Tuning an antibody against a DUF1659 protein

A lone phenylalanine, set at the end of a strand among arginines, is the most distinctive residue of this site on a DUF1659 domain-containing protein from Bacillota. The binder is an antibody Fv with a heavy chain (HC) and a light chain (LC). Every structure and binding effect here is computed, with none measured at the bench.

Target sequence: MAVIATPVEATLQIVVQTGTGDNGRPITRTRSFRNLKTSAPDADVMEVAKALAGLQNYPVDSFRKVVEIELTEQ

Starting antibody: VH: QITLKESGPTLVKPTQTLTLTCTVSGFLVKDHYIHWIRQPPGKALEWLGVITPKGETYYNAAFMSRLTITKDNSKNQVVLTMNNMDPVDTATYYCARVDIPIVALIYWGQGTLVTVSS VL: DIQMTQSPSSLSASVGDRVTITCKASQDVFGFLAWYQQKPGKAPKLLIYDASNRATGVPDRFSGSGYGTDFTFTISSLQPEDIATYFCQQALTITLTFGQGTKLEIK

The two are predicted to dock like this:
Amino acid sequence: MAVIATPVEATLQIVVQTGTGDNGRPITRTRSFRNLKTSAPDADVMEVAKALAGLQNYPVDSFRKVVEIELTEQ
Amino acid sequence: QITLKESGPTLVKPTQTLTLTCTVSGFLVKDHYIHWIRQPPGKALEWLGVITPKGETYYNAAFMSRLTITKDNSKNQVVLTMNNMDPVDTATYYCARVDIPIVALIYWGQGTLVTVSS
Amino acid sequence: DIQMTQSPSSLSASVGDRVTITCKASQDVFGFLAWYQQKPGKAPKLLIYDASNRATGVPDRFSGSGYGTDFTFTISSLQPEDIATYFCQQALTITLTFGQGTKLEIK
């Protein structure tokens, strides 16, 4: 019995700084860009992420990729 | 309770400079993005500009030559200055704050109508 | 600049009707679109953020959908208190842009 893991959805997340907290540390929020191709190489995803970050004026804290995986038995 | 309130003159003569103050309560202007938006009577909303927590400003290109946004963190105030007012600048002026979790304008002042006429 | 175009510019409907308003962006804004209600003499009130999420306290009859450039706002059963102007706003960029508004009247 083999278990197959199939990526079914990918989301790019750009974590941005939207304000400053009481202690002087940035307050962050995640902006999600859905419908990322699950087969896209991480280098291409990062290139797209940098382009999307350039469309907005919030400082970027980090980039994340979230992949949803469906498990099935054969 | 989070509030914003616009204050300043309600009547300005053409060519004069408008100065409006946004006074806030329930949060610190040093920590948030504060936007200015206006609405001419019966017309669409027009975004004017924003001041960031660090004090950086971004303006609508149509207004940037005569628009200045500043803030005073100690007074918890943001100030809009608009030079060379014209009758077409007659509008209700709002200050507004982005809600951090959703990056949308949730907190709006009540607005102040500024009339530009002789 | 990202231009937002609403349709229709005005509409008249009866209590209980389903009302649909559309908003088209001049370029991809992904899911970053908000809908506002503005009653006469009042500041705008946020109804929908990120295209489809209701803000806190907003009744279930208000909904939104769309992704990319084409967005829809729906009132499932129009109530008398829904007389207002409704407009969309792209939230992709810090340089905000608003639709021109849709004035909703009750017959």

Numbering runs sequentially along each chain, without an antibody scheme. The phenylalanine is target F33, and the site also takes in strand residues T18, T20, R29 and R31, helix residues L52 and L55, and a loop from Q56 to P59. Each variant is built on and compared with the best design so far, called the template.

1. LC F30->V shrinks an aromatic residue in CDR-L1 whose contacts are unknown, since the starting antibody cannot be placed reliably on the target. Would this mutation compromise the binder's hold? Prediction: Yes, it likely weakens it. The variant has no trustworthy placement either, so contacts cannot explain the loss. LC F30 stays.

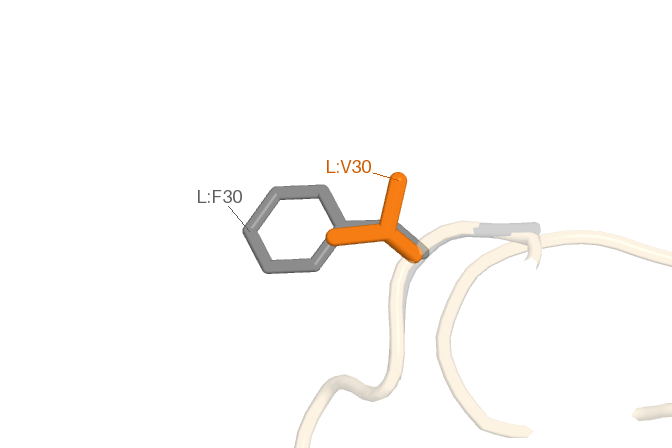
LC F30->V, with the old binder laid onto the new pose, the old side chain gray and the new one orange; target residues, blue in close-ups, are too distant to appear here. In every panel, a dashed line is a polar contact in that particular model; only those that persist from model to model count as bonds in the text.

2. LC F30->L/F32->L replaces two CDR-L1 rings, neither with known partners so far. What's the binding verdict? Prediction: Unfavorable, with weaker binding expected. The pose remains uncertain, and neither mutation can be blamed alone. Simply keeping both positions hydrophobic seems insufficient, and the template keeps its phenylalanines.

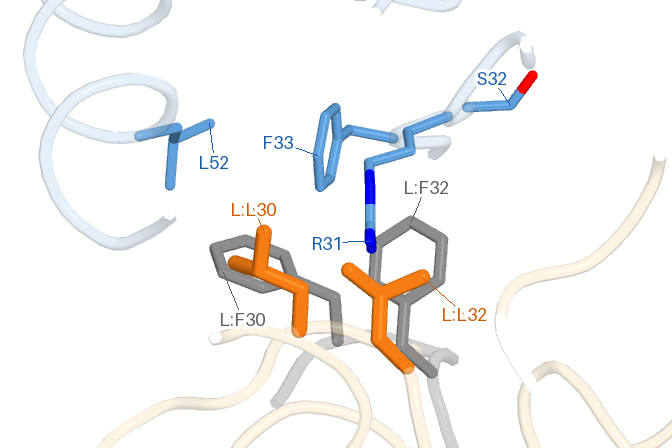
LC F30->L/F32->L beside target R31, S32, F33 and L52.

3. LC I94->K puts a long, charged side chain in CDR-L3, replacing an isoleucine with no reliable contacts to inspect. Should we worry about binding? Prediction: No, it should improve. The complex now has a credible pose, in which LC K94 forms a backbone-to-backbone hydrogen bond with target L55 and lies against L55, Q56 and N57. Unbranched and polar at its tip, lysine may suit this junction of helix and polar loop better than isoleucine. This variant becomes the template.

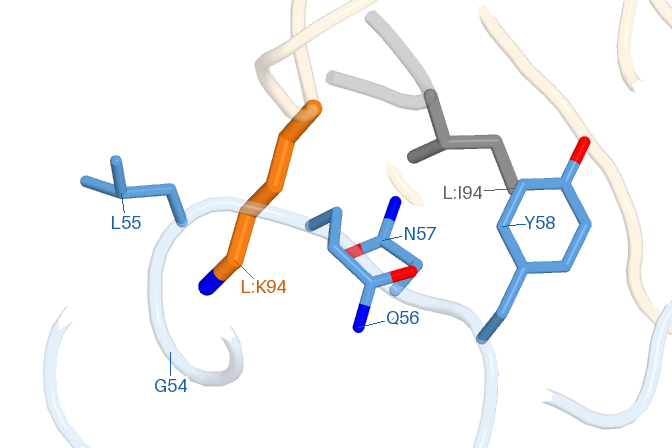
LC I94->K with the target stretch from G54 to Y58.

4. LC F30->E puts an acid in place of a ring that now rests against target F33 and L52. Is that likely to loosen the hold? Prediction: Yes, and severely. The variant can no longer be placed with confidence. A carboxylate is probably a poor partner for this greasy patch, and the earlier valine result suggests that size or ring shape matters too. The template stands.

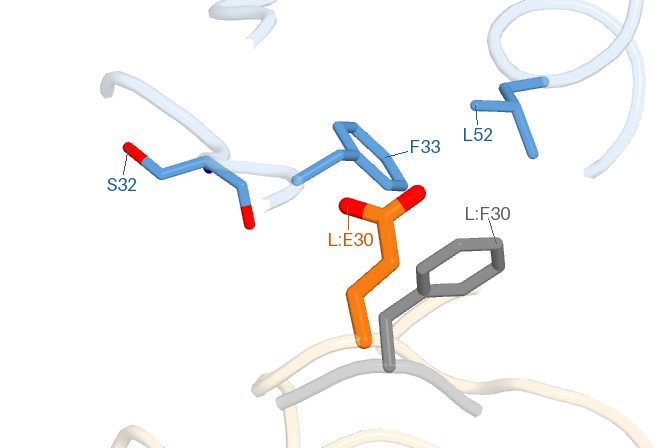
LC F30->E laid onto the earlier design's pose, near target S32, F33 and L52.

5. LC D50->G removes the CDR-L2 side chain that forms a salt bridge with target R29. How does binding fare? Prediction: Very unfavorably, with much weaker binding expected. No dependable pose emerges. Losing the charge pair is the likely cause, although glycine could also loosen the loop. LC D50 is retained.

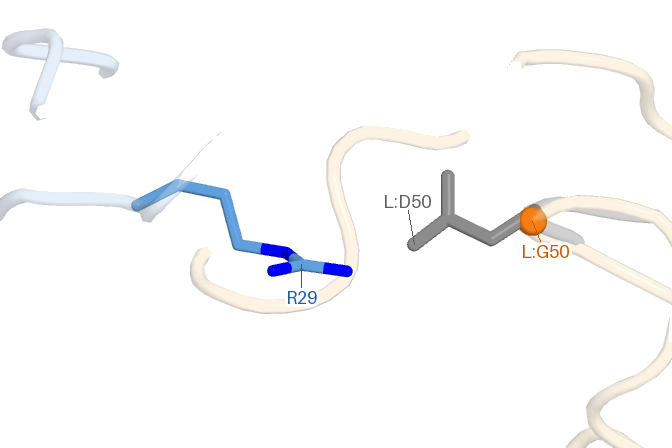
LC D50->G laid onto the earlier design's pose, with target R29.

6. HC Y33->Q/LC T93->F changes both chains. The CDR-H1 tyrosine sits against target T18 and Y58, while the CDR-L3 threonine only grazes target L55. Is there reason to fear for binding? Prediction: Yes, it is predicted to worsen sharply. The pose becomes unreliable. Removing the tyrosine ring plausibly costs useful packing, but this pair cannot separate the two effects. Neither mutation is kept.

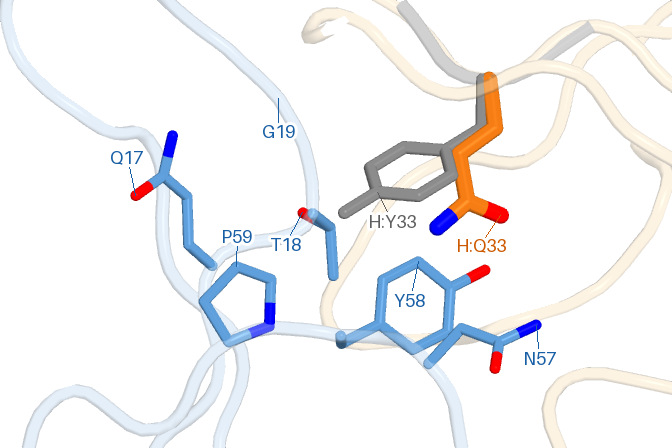
HC Y33->Q laid onto the earlier design's pose, with target residues including T18, N57 and Y58.

7. LC A91->D adds an acid in CDR-L3, where the alanine's backbone hydrogen-bonds to target R31. Would the hold suffer? Prediction: Unlikely; it would probably tighten. The backbone bond persists, and HC I100 gains contact with target T18. HC D31 loses its contacts with target T20 but also leaves the vicinity of the like-charged target D22. Negative charge may suit the nearby target arginines, though LC D91 forms no salt bridge in this model. The mutation joins the template.

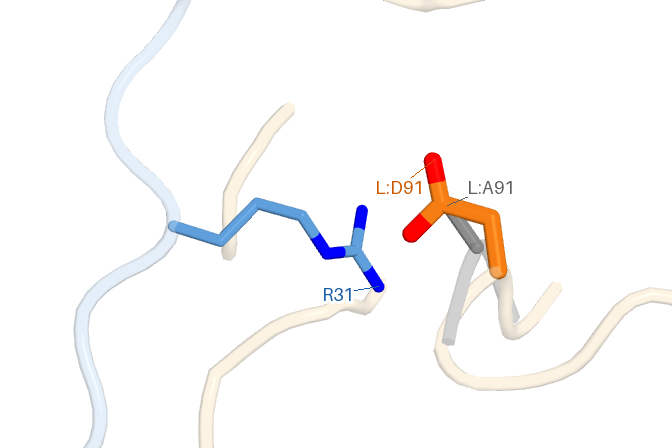
LC A91->D next to target R31.

8. LC T93->F now comes alone, enlarging the residue that skims target L55. What's the verdict on binding? Prediction: Unfavorable, with a weaker hold expected. The ring settles against target L55 and LC D91 gains a salt bridge with target R31, but LC L92 loses both its backbone bond to R31 and its contact with L55. The added bulk may displace its neighbor. This loss is milder than in variant 6, hinting that HC Y33->Q did harm there, although the templates differ. LC T93 stays.

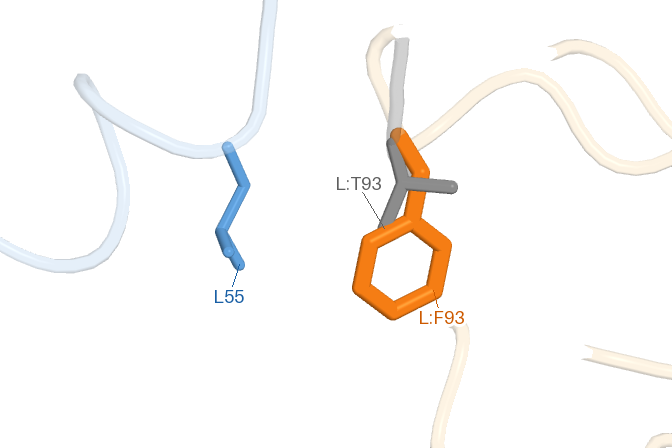
LC T93->F alongside target L55.

9. HC Y58->Q replaces a CDR-H2 ring that leans on target N57. Should that be a worry? Prediction: No, it seems to leave binding about where it was. Glutamine makes only faint contact with target N57, suggesting that the ring adds little here. The template is unchanged.

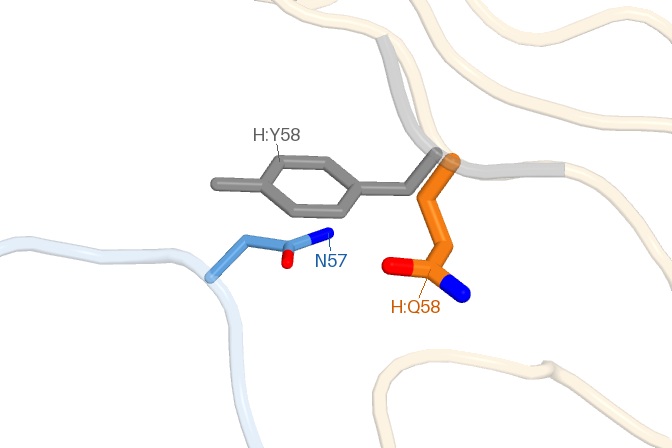
HC Y58->Q beside target N57.

10. LC Y49->E/L92->W alters a framework tyrosine that brushes target R29 and a CDR-L3 leucine that contacts target L55 and bonds to R31 through its backbone. Would the pair compromise the grip? Prediction: Yes, it probably would. LC E49 forms a salt bridge with target R29, LC D91 forms one with R31, and LC W92 spreads over target F33, L52, L55 and Q56. HC D31 also regains target T20. However, the backbone bond from LC position 92 disappears, and HC I100 and V103 stop pressing against target T18. Those losses may outweigh the gains, but the contacts give no clear explanation. Both mutations are dropped.

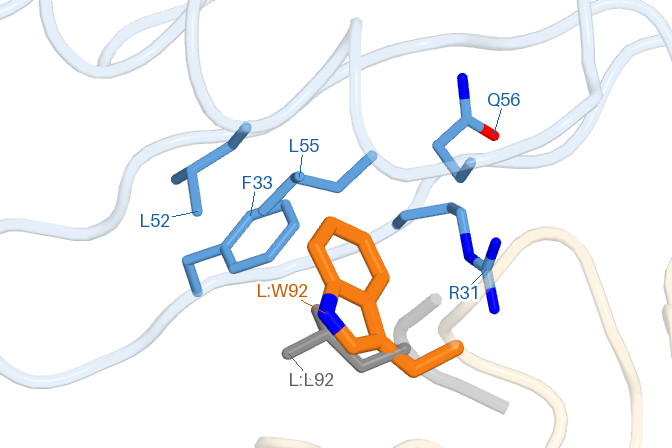
LC L92->W among target R31, F33, L52, L55 and Q56.

11. HC I100->S shrinks a CDR-H3 residue that lies against target T18, G19 and I27 and hydrogen-bonds to T18 through its backbone. Where does binding land? Prediction: Indifferent, with no real change expected. Serine keeps only the contact with target I27, and HC V103 leaves T18, while HC D31 recovers its backbone bond and packing with target T20. The gains and losses may cancel, and the template stays as it is.

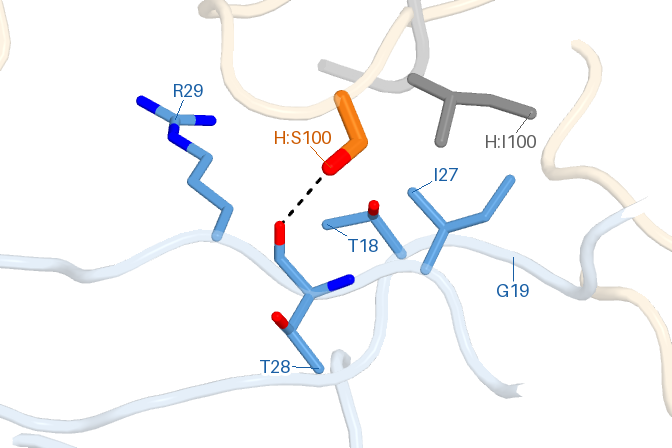
HC I100->S with target T18, G19, I27, T28 and R29.

12. HC I100->G strips away that same side chain from beside target T18, G19 and I27. Might this wreck binding? Prediction: No, it should enhance it. Glycine only lightly touches the target, but HC P101 now meets target I27. As with serine, HC D31 regains target T20 and HC V103 leaves T18, so those shifts alone cannot explain the gain. Glycine may permit a loop shape that is harder for isoleucine or serine to adopt. This is the new template.

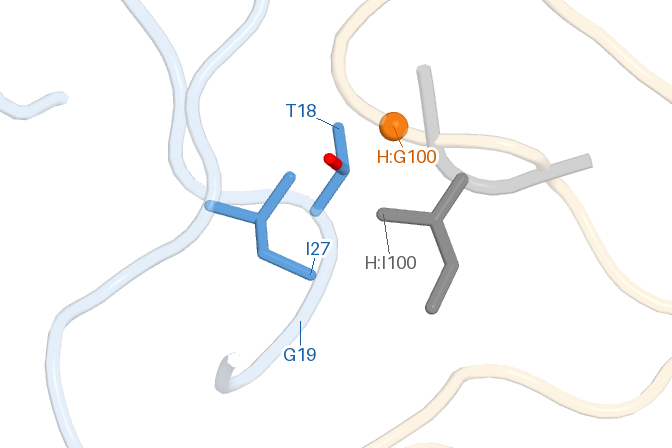
HC I100->G near target T18, G19 and I27.

13. HC D31->N/V103->I neutralizes the CDR-H1 residue bonded to target T20 and lengthens a CDR-H3 valine that just reaches target R29. Is the hold likely to slip? Prediction: No, it would probably strengthen. HC N31 keeps the backbone bond and packing with target T20, and HC I103 nestles among target T18, R29, R31 and Y58, while LC L92 loses its backbone bond to R31. Fuller packing could help, as could removing a charge seen earlier near target D22. Both mutations enter the template, and neither can take sole credit.

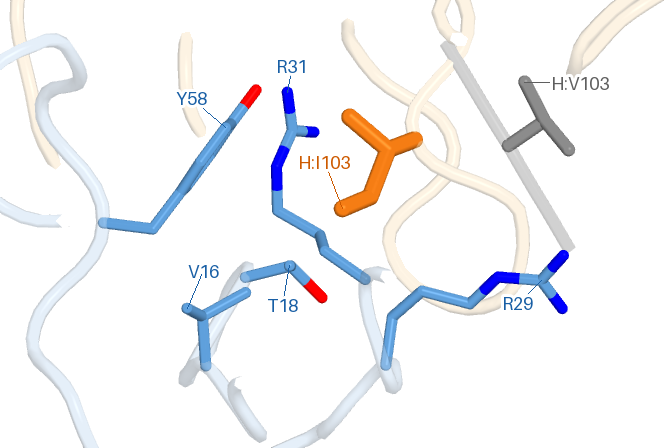
HC V103->I amid target V16, T18, R29, R31 and Y58.

14. LC F32->W enlarges a CDR-L1 ring resting on target R31 and F33. What's the call on binding? Prediction: Unfavorable, as it is expected to weaken. Tryptophan touches the same residues, so the contacts do not account for the drop. Its larger ring may simply fit less comfortably. LC F32 remains.

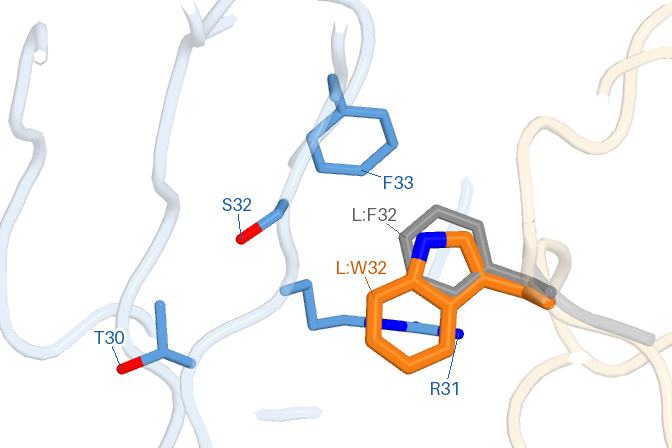
LC F32->W against target T30, R31, S32 and F33.

15. HC I103->G deletes the side chain lodged among target T18, R29, R31 and Y58. Should we be nervous? Prediction: No, modelled binding is about the same. Glycine scarcely reaches target R29, and HC P101 loses its backbone bond to that arginine. In exchange, target R29 gains a backbone bond from HC I102 and a salt bridge with LC D91, and LC L92 bonds to target R31 again. These polar contacts may compensate, or the isoleucine's packing may matter less than it appears to. The template keeps HC I103.

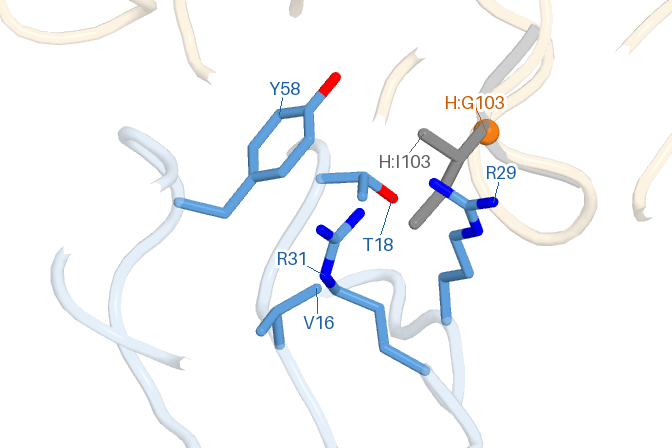
HC I103->G with target V16, T18, R29, R31 and Y58.

The best design overall is variant 13, which carries HC D31->N/I100->G/V103->I and LC A91->D/I94->K. It has a confidently modelled interface and is predicted to bind far better than the starting antibody.

Final sequence: VH: QITLKESGPTLVKPTQTLTLTCTVSGFLVKNHYIHWIRQPPGKALEWLGVITPKGETYYNAAFMSRLTITKDNSKNQVVLTMNNMDPVDTATYYCARVDGPIIALIYWGQGTLVTVSS VL: DIQMTQSPSSLSASVGDRVTITCKASQDVFGFLAWYQQKPGKAPKLLIYDASNRATGVPDRFSGSGYGTDFTFTISSLQPEDIATYFCQQDLTKTLTFGQGTKLEIK

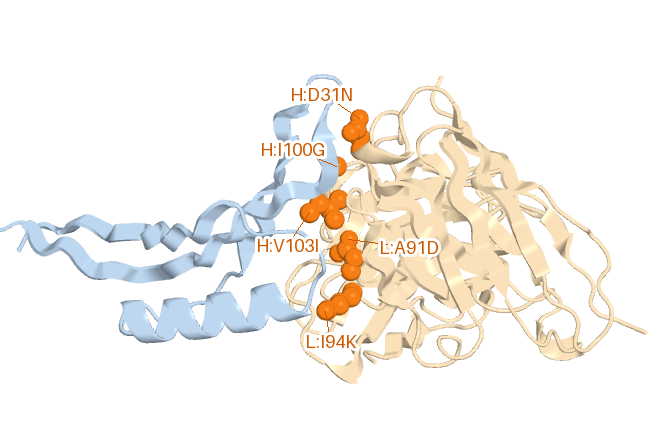
The whole final complex, with the target pale blue, the binder pale orange and side chains that differ from the start as orange spheres.

So what does this target want? On the light chain, the predictions favor phenylalanines at LC 30 and 32 to cover target F33 and its neighbors L52 and R31. They favor aspartate at LC 50 to pair with target R29, another at LC 91 near target R31, and lysine at LC 94 along target L55 to N57. On the heavy chain, they favor glycine at HC 100 beside target T18 and, on evidence from paired mutations only, tyrosine at HC 33 against target T18 and Y58 and asparagine at HC 31 beside target T20. HC 58 tolerates glutamine, and HC 103 does about equally well with isoleucine or glycine.

The predictions argue against a small or acidic residue at LC 30, losing the acid at LC 50, and extra bulk at LC 32, LC 93 and possibly LC 92. Around target F33 and L55, they favor keeping the existing hydrophobic fit over adding larger rings.